# Reshaping a Nanobody Against a Dabb Family Protein

The target is a Dabb family protein from Amedibacillus dolichus, and the sequence shown may be one domain of it. The site is a mostly helical surface that mixes small and hydrophobic side chains with charged ones.

Target sequence: MVKHVLFVKLKDNSPASCEAVKELFLSMKEHIDFIRELQVGIDYLHSERSYDVVLELVVDSPEDLERYQSNDYHVHKVKSYIHKVRSASATVDYIY

Starting nanobody (VHH): QVQLVESGGSLVQPGGSLRLSCAASGRSFIPLTDGWFRQAPGKEREFVAAINTIDDRTNYADSAKGRFTLSRDNTKNTVYLQMNSLKPDDTAVYYCAASTSLRLKRDVEYYDYWGQGTQVTVSS

Predicted structure:
């Protein structure tokens, strides 16, 4: 199994902006059928080191992670939107 | 805080045209759905049209189909309602609305963010 974890910091981290990002991330489960698990959280603490939204995505293999990275819905709809609203991101990908 | 600001409402004669605009003042907030509603005096606020900001799918009320067109300028984060062939029955305060849902819902309770409205009057 491979887990992809993405932290996103938003230019505008209002509750409305965080909810829009969360809804869009969650929509990938309906459009990308090889995603095994998908969880999205909104940060509540707002510390100096905090990001605003976290995505946790599970796929079966590194090959499936590559399919996700090049997937049309992910690239042209989700990623396109995220690039307009984000100020920073960080990711960890691991096998378990 | 998200603020929506409508503009473009005015007095027009029957058969005329108007273009309404709605902009979000919270700069980096981009809603997933933008909608237009209207409220005539003594009536409930009713659905006019909605557009999905991700794929530009639209949903029009029967009263708007063929006469009104939604469009979106993503570079300005602005939605437009082009209203053609206006009738006296179109007289109302027009409200823009926004939602964090991807679905093009018609009911007012599905929209969380609202403008203050712009008056459209169609009379001879």
């Amino acid at each position: 199994m491979v887990k992809h974890v993405l932290f996103v910091k938003l230019k505008d981290n209002s509750p409305a902006s965080c909810e829009a990002v969360k809804e869009l991330f969650l929509s990938m489960k309906e459009h990308i059928d090889f995603i095994r698990e998908l969880q999205v959280g909104i940060d509540y603490l707002h510390s100096e080191r905090s990001y605003d939204v976290v995505l946790e995505l599970v796929v079966d293999s590194p090959e499936d992670l590559e399919r996700y990275q090049s997937n049309d819905y992910h690239v042209h709809k989700v990623k396109s939107y995220i690039h307009k609203v984000r100020s920073a991101s960080a990711t960890v990908d691991y096998i378990y | 805080q998200v603020q929506l600001v409508e503009s473009g409402g005015s007095l027009v004669q029957p058969g005329g045209s108007l273009r309404l605009s709605c902009a979000a003042s919270g700069r980096s907030f981009i809603p997933l759905t933008d909608g237009w509603f209207r409220q005539a005096p003594g009536k409930e606020r009713e659905f006019v049209a909605a557009i999905n900001t991700i794929d530009d799918r639209t949903n029009y009320a029967d009263s708007a189909k063929g006469r009104f067109t939604l469009s979106r300028d993503n570079t300005k984060n602005t939605v437009y309602l082009q209203m053609n062939s206006l009738k006296p029955d179109d007289t109302a305060v027009y409200y823009c609305a926004a939602s964090t849902s991807l679905r093009l819902k018609r009911d007012v309770e599905y929209y969380d963010y609202w403008g203050q409205g712009t008056q459209v009057t169609v009379s001879s």

Residues are numbered sequentially along each chain, not by an antibody scheme. Every structure and outcome here is a computed prediction, with no laboratory measurement behind it.

In the starting model, the binder's CDR1 lies along the site: S28 meets target K11 and D12, F29 meets target A16 and S17, I30 meets target Y81, K84 and V85, and L32 meets target A20, E23 and Y81. In CDR2, I54 rests against target L24, K77 and Y81. In CDR3, T100 covers target A16, E19 and A20, L102 touches target E23, and Y113 touches target A16.

All substitutions are in the binder. Each mutant is built from and compared with the template, the best design so far.

## 1. Positions 27, 30 and 32

R27→N, I30→Y and L32→Q give a large predicted loss. R27 only grazes target D12, but I30 and L32 both lie against target Y81. A bulkier ring and a polar amide may fit that hydrophobic contact poorly, though the mutant has no reliable pose to confirm this.

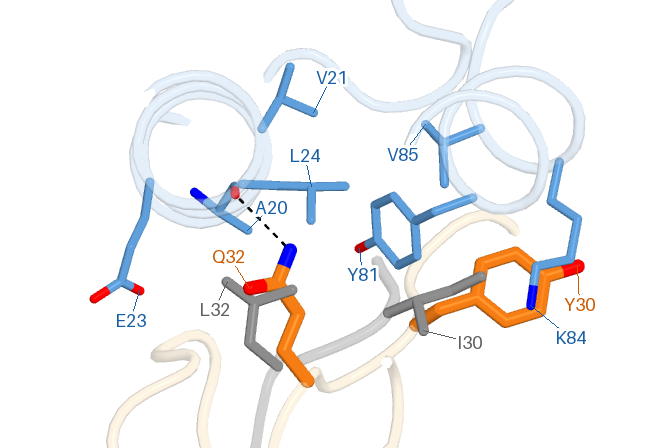
I30→Y and L32→Q near target A20, Y81 and V85, with old side chains gray, new ones orange and target residues blue. In every panel, a dashed line is a polar contact in that particular model; the text follows the consensus of the predictions, so the two can differ.

## 2. Positions 28, 100 and 112

With S28→G, T100→P and D112→W, predicted affinity is higher, and this mutant becomes the template. D112 has no stable contact, whereas W112 lies against target P15, A16 and E19, plausibly adding buried surface and removing a negative charge near the glutamate. P100 keeps threonine's contacts and may stiffen CDR3.

G28 gives up serine's packing on target K11 and D12, while the backbone of binder F29 gains a hydrogen bond to D12. Binder L32 and L102 lose their packing on target E23. No single substitution can be credited.

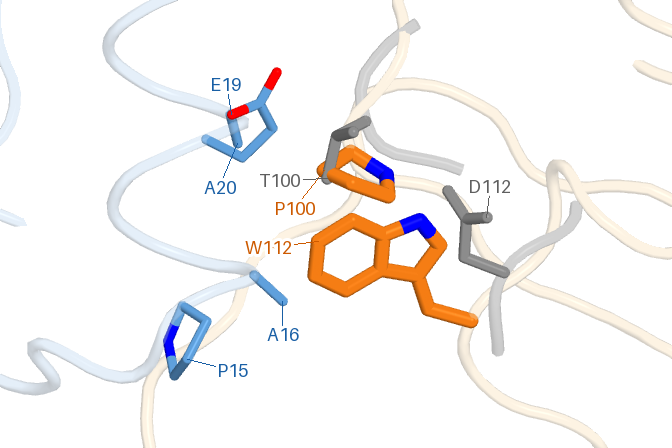
T100→P and D112→W beside target P15, A16, E19 and A20.

## 3. Positions 29, 101 and 102

The mutant carrying F29→L, S101→D and L102→H is predicted to bind much more weakly, and its placement is uncertain. It removes the aromatic ring from target A16 and S17, and the leucine from target L24. The aspartate may also be repelled by target E23, which S101 brushes.

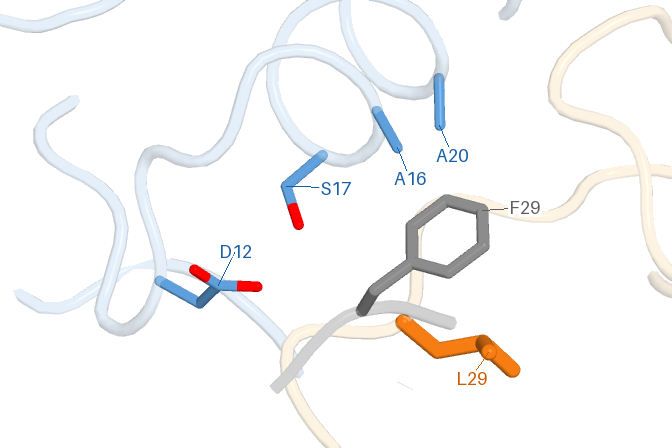
F29→L near target D12, A16 and S17, with the mutant laid onto the template's pose.

## 4. Positions 100, 101 and 102

P100→H, S101→K and L102→N underperform badly in silico. Lysine could in principle suit nearby target E23, but the mutant also swaps proline on target A16, E19 and A20, and leucine on target L24, for polar residues. With no dependable pose, these effects cannot be separated.

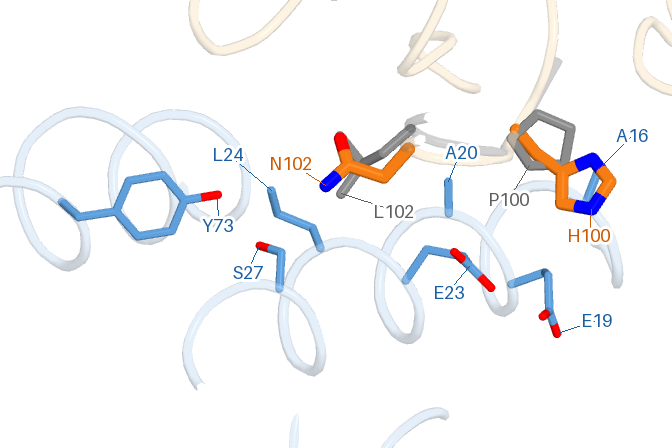
P100→H and L102→N near target A16, A20, E23 and L24.

## 5. Positions 100, 102 and 113

For P100→S, L102→V and Y113→F, predicted affinity is lower. S100 hydrogen-bonds to the backbone of target A16, and F113 still rests on that residue. The shorter V102, however, leaves target L24 and only skims E23 and S27. The new hydrogen bond may not repay the lost packing and proline's rigidity.

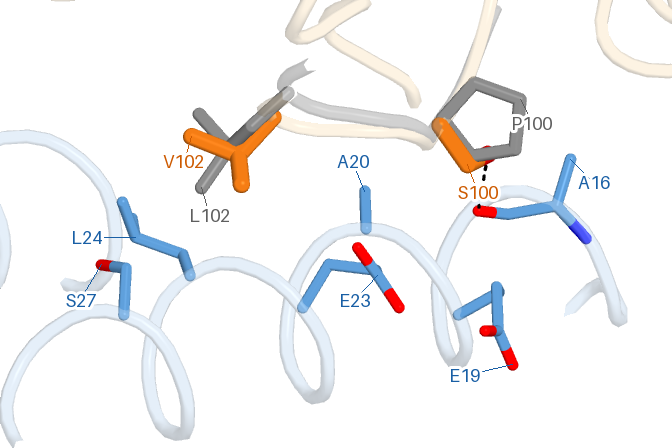
P100→S and L102→V alongside target A16, E23, L24 and S27.

## 6. Positions 30, 32 and 100

Combining I30→V, L32→I and P100→G brings a steep predicted loss, with no trustworthy pose. The first two stay hydrophobic but change shape where the template meets target Y81. Glycine removes the ring lying over target A20 and probably loosens CDR3.

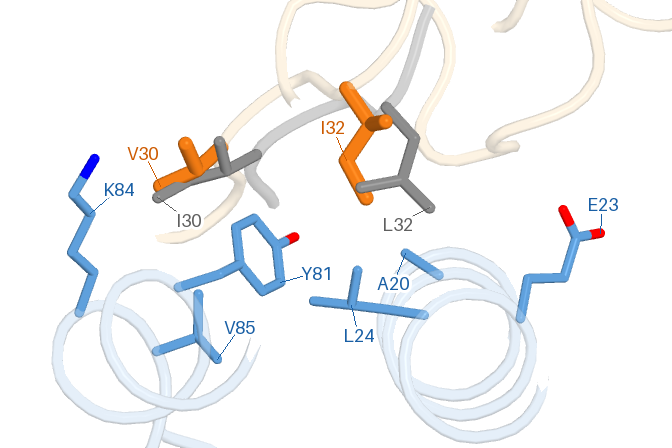
I30→V and L32→I near target A20, Y81 and V85.

## 7. Positions 28, 32 and 100

Predicted affinity falls sharply with G28→Y, L32→D and P100→R. The template has nonpolar L32 and P100 against target A20, where charged groups would probably be costly to bury. Tyrosine also adds bulk where G28 skims target D12, S17 and V85. The mutant's own placement is unresolved.

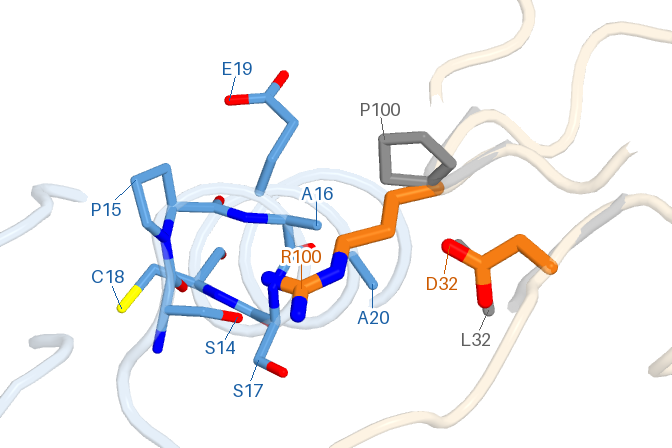
P100→R and L32→D near target A16, E19 and A20, with the mutant superimposed on the template's pose.

## 8. Positions 28, 32 and 54

G28→Y, L32→M and I54→Y yield a mutant predicted to bind far more weakly. Template I54 fits against target L24, K77 and Y81, with a backbone hydrogen bond to K77. Tyrosine may crowd that spot, and methionine reshapes the neighboring contact with target A20 and Y81, but no convincing pose emerges to test either idea.

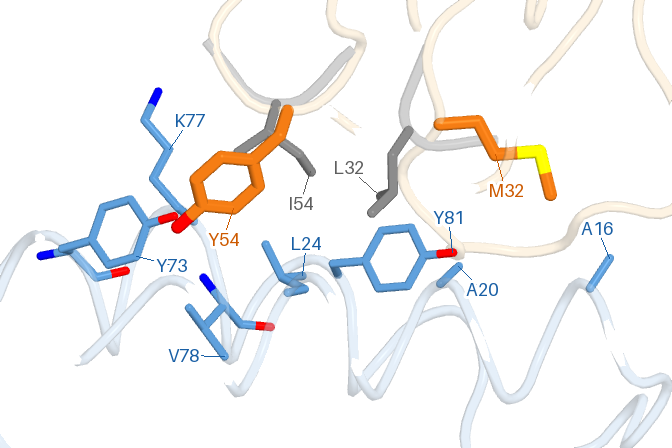
I54→Y and L32→M near target L24, K77 and Y81, with the mutant overlaid on the template's pose.

## 9. Positions 101, 102 and 113

A large predicted loss follows S101→Y, L102→G and Y113→K. The mutant, which cannot be placed with confidence, adds a ring near target E23 and drops the side chains that cover target L24 and, from position 113, A16. Losing that nonpolar contact is one possible cause.

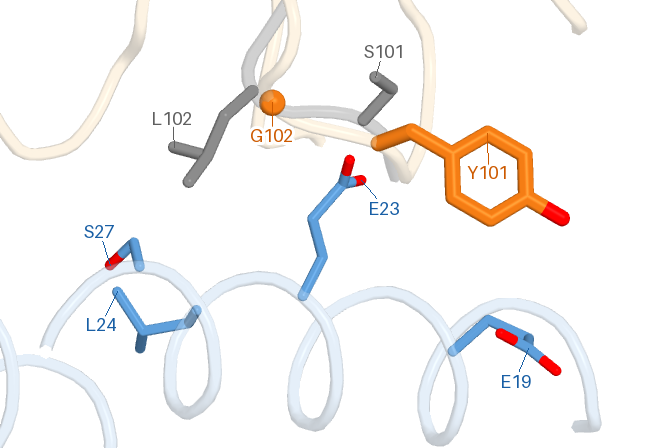
L102→G and S101→Y near target E19, E23 and L24.

## 10. Positions 33, 101 and 105

The mutant with T33→S, S101→R and K105→Y is predicted to bind more tightly and takes over as the template. Where serine merely brushes target E23, R101 lies along target E19 and forms salt bridges with both glutamates. They sit about a helical turn apart, within reach of one long, positive side chain. Binder L32 and L102 also regain packing on target E23.

Positions 33 and 105 have no stable target contact before or after, so arginine is the likeliest contributor, although it is not tested alone.

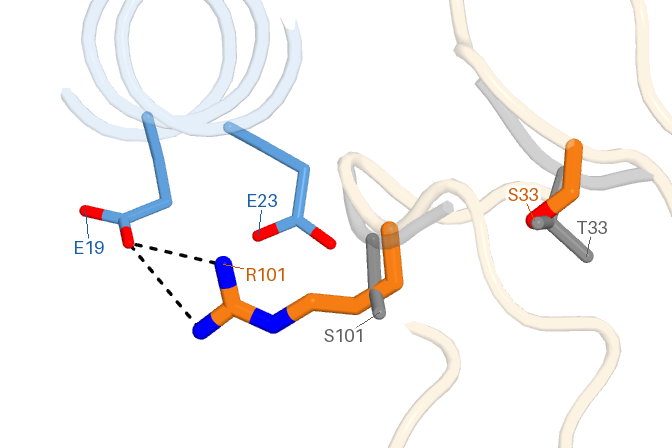
S101→R and T33→S, with target E19 and E23.

## 11. Positions 53, 109 and 110

T53→V, E109→G and Y110→G together outperform the template in silico and are carried forward. None of these positions touches the target steadily in either design. Binder F29 even loses its hydrogen bond to target D12, and binder R101 keeps only its salt bridge to target E19. The contacts do not explain the gain.

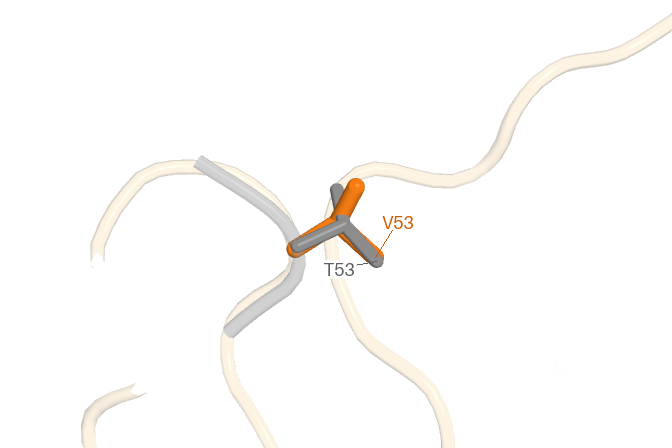
T53→V, with no target residue close enough to be drawn.

## 12. Positions 29, 100 and 112

With F29→K, P100→W and W112→Y, predicted affinity is much lower. K29 forms a salt bridge with target D12 but leaves A16 and S17, which W100 now touches. Y112 has no stable contact, binder R101 loses its bridge to target E19, and binder L32 and Y113 lose target E23 and A16, respectively. The bulky tryptophan may displace its neighbors.

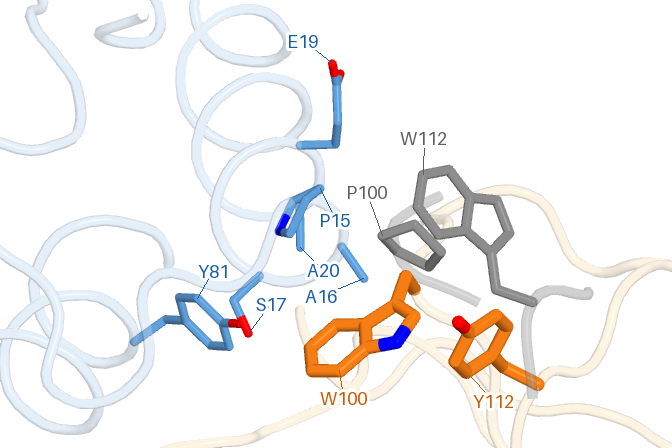
P100→W and W112→Y near target A16, S17, E19 and A20.

## 13. Positions 28, 32 and 55

G28→I, L32→G and D55→F fall far behind the template in silico, without a credible pose. G28 and D55 are peripheral, grazing target D12 and K77 respectively. L32 spans target A20, E23 and Y81, so glycine there could leave a central gap.

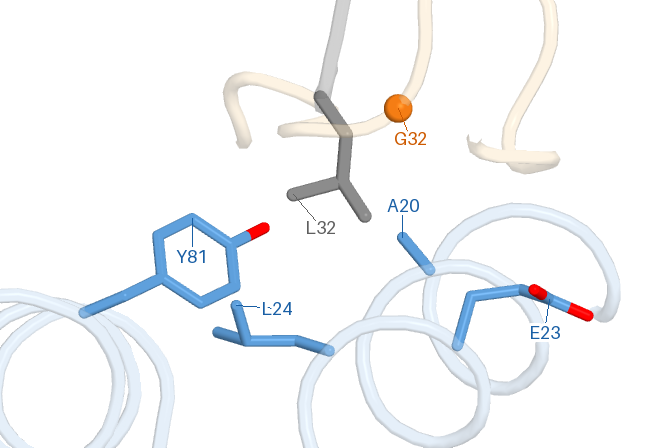
L32→G facing target A20, E23, L24 and Y81.

## 14. Positions 28, 102 and 113

The set G28→V, L102→G and Y113→L is predicted to bind more weakly. V28 gains contact with target V85, but G102 loses leucine's packing and backbone hydrogen bond at target E23. L113 no longer holds target A16, and binder I54 slips off target Y81. The gain at the edge seems too small to offset these losses.

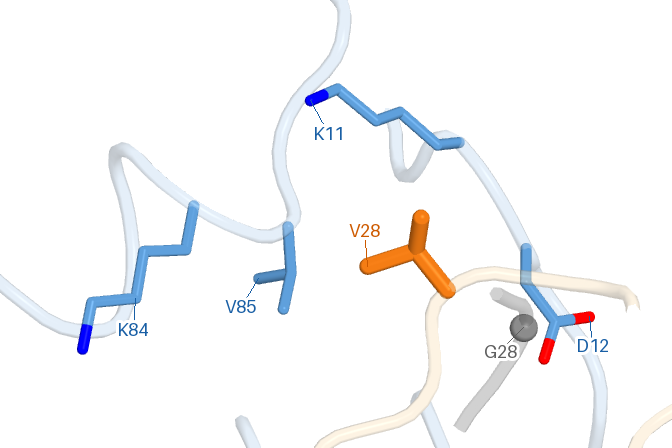
G28→V near target D12, K84 and V85.

## 15. Positions 29, 32 and 102

For F29→Q, L32→Y and L102→K, the predicted loss is large and the pose uncertain. Polar or charged groups replace hydrophobic ones at target A16 and E23, and a larger ring replaces the leucine beside target Y81. Any attraction between lysine and E23 is apparently not enough.

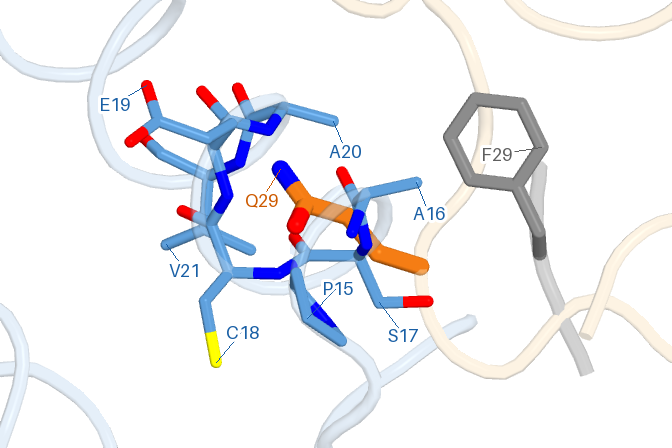
F29→Q near target A16, S17 and A20, with the mutant laid onto the template's pose.

## 16. Positions 55, 101 and 102

Predicted affinity drops with D55→V, R101→T and L102→I. Several contacts appear: V55 meets target Y73, I102 extends to target L24 and S27, and binder D56 pairs with target K77. However, T101 rests on target E23 and cannot replace arginine's salt bridge to E19, while binder L32 and I54 lose target E23 and K77, respectively. New contacts need not make up for displaced ones.

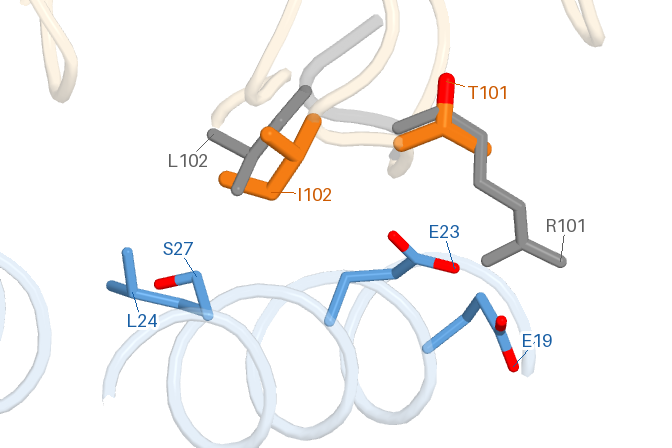
L102→I and R101→T beside target E19, E23, L24 and S27.

## 17. Positions 54, 100 and 102

I54→L, P100→T and L102→Y are predicted to weaken binding greatly. They alter the branching against target L24 and Y81, restore the starting threonine over target A20, and enlarge the residue at target E23. No reliable pose shows which matters most.

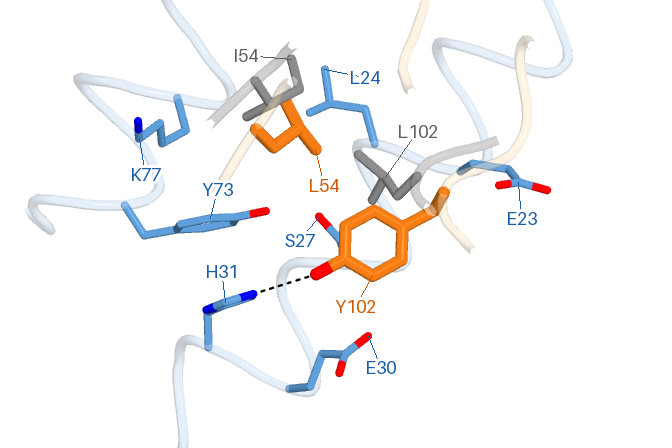
I54→L and L102→Y near target E23, L24 and K77.

## 18. Positions 101, 109 and 112

The mutant bearing R101→S, G109→E and W112→Y underperforms in silico. S101 hydrogen-bonds to target E23, while Y112 keeps contact with target A16 and hydrogen-bonds to E19. These neutral bonds may be worth less than arginine's salt bridge and tryptophan's broad face. The restored E109 has no stable target contact.

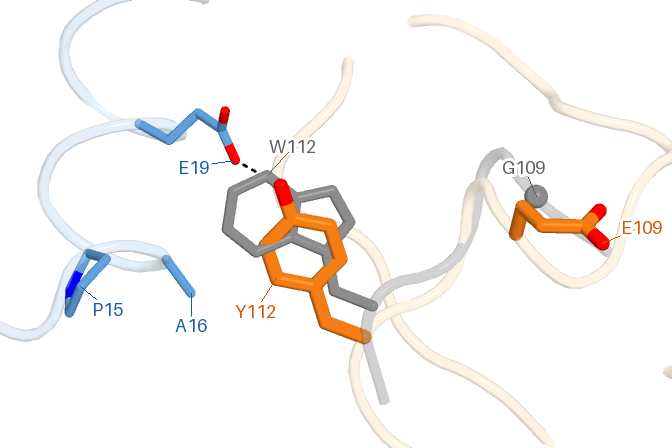
W112→Y and G109→E, with target P15, A16 and E19.

## 19. Positions 30, 54 and 101

With I30→V, I54→L and R101→L, predicted affinity is far lower. V30 keeps the backbone hydrogen bond to target Y81 but no longer reaches K84. L54 retains target L24 and hydrogen-bonds through its backbone to K77, yet loses packing on K77 and Y81. L101 touches target E23, with no charge to pair with E19. Modest changes in shape probably compound the lost salt bridge.

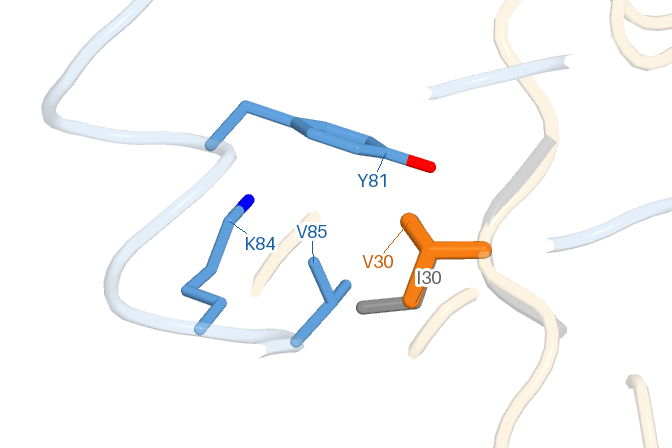
I30→V against target Y81, K84 and V85.

## The resulting design

Mutant 11 is the best overall. It carries S28→G, T33→S, T53→V, T100→P, S101→R, K105→Y, E109→G, Y110→G and D112→W. It is predicted to bind far more tightly than the starting nanobody, with a confidently modelled interface.

Final sequence: QVQLVESGGSLVQPGGSLRLSCAASGRGFIPLSDGWFRQAPGKEREFVAAINVIDDRTNYADSAKGRFTLSRDNTKNTVYLQMNSLKPDDTAVYYCAASPRLRLYRDVGGYWYWGQGTQVTVSS

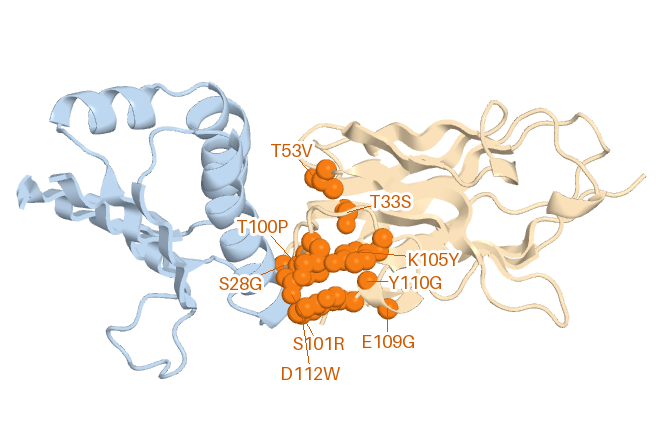
The whole final complex, with the target pale blue, the binder pale orange and side chains that differ from the start as orange spheres.

## What this target wants

The predictions favor a closely fitted hydrophobic core. Binder I30, L32 and I54 surround target Y81, with I30 adding a backbone hydrogen bond, and aromatic F29 covers target A16 and S17. Every mutant that alters one of these four shows a large predicted loss, though always alongside other substitutions.

In CDR3, they favor compact, rigid P100 over target A20, positive R101 opposite target E19, aliphatic L102 at target E23, and aromatic W112 and Y113 against target A16.

They argue against adding charge or bulk over the target's alanines, shrinking position 102, neutralizing position 101, and trading central packing for an extra contact at the rim. Even isoleucine, leucine and valine should not be assumed interchangeable around target Y81.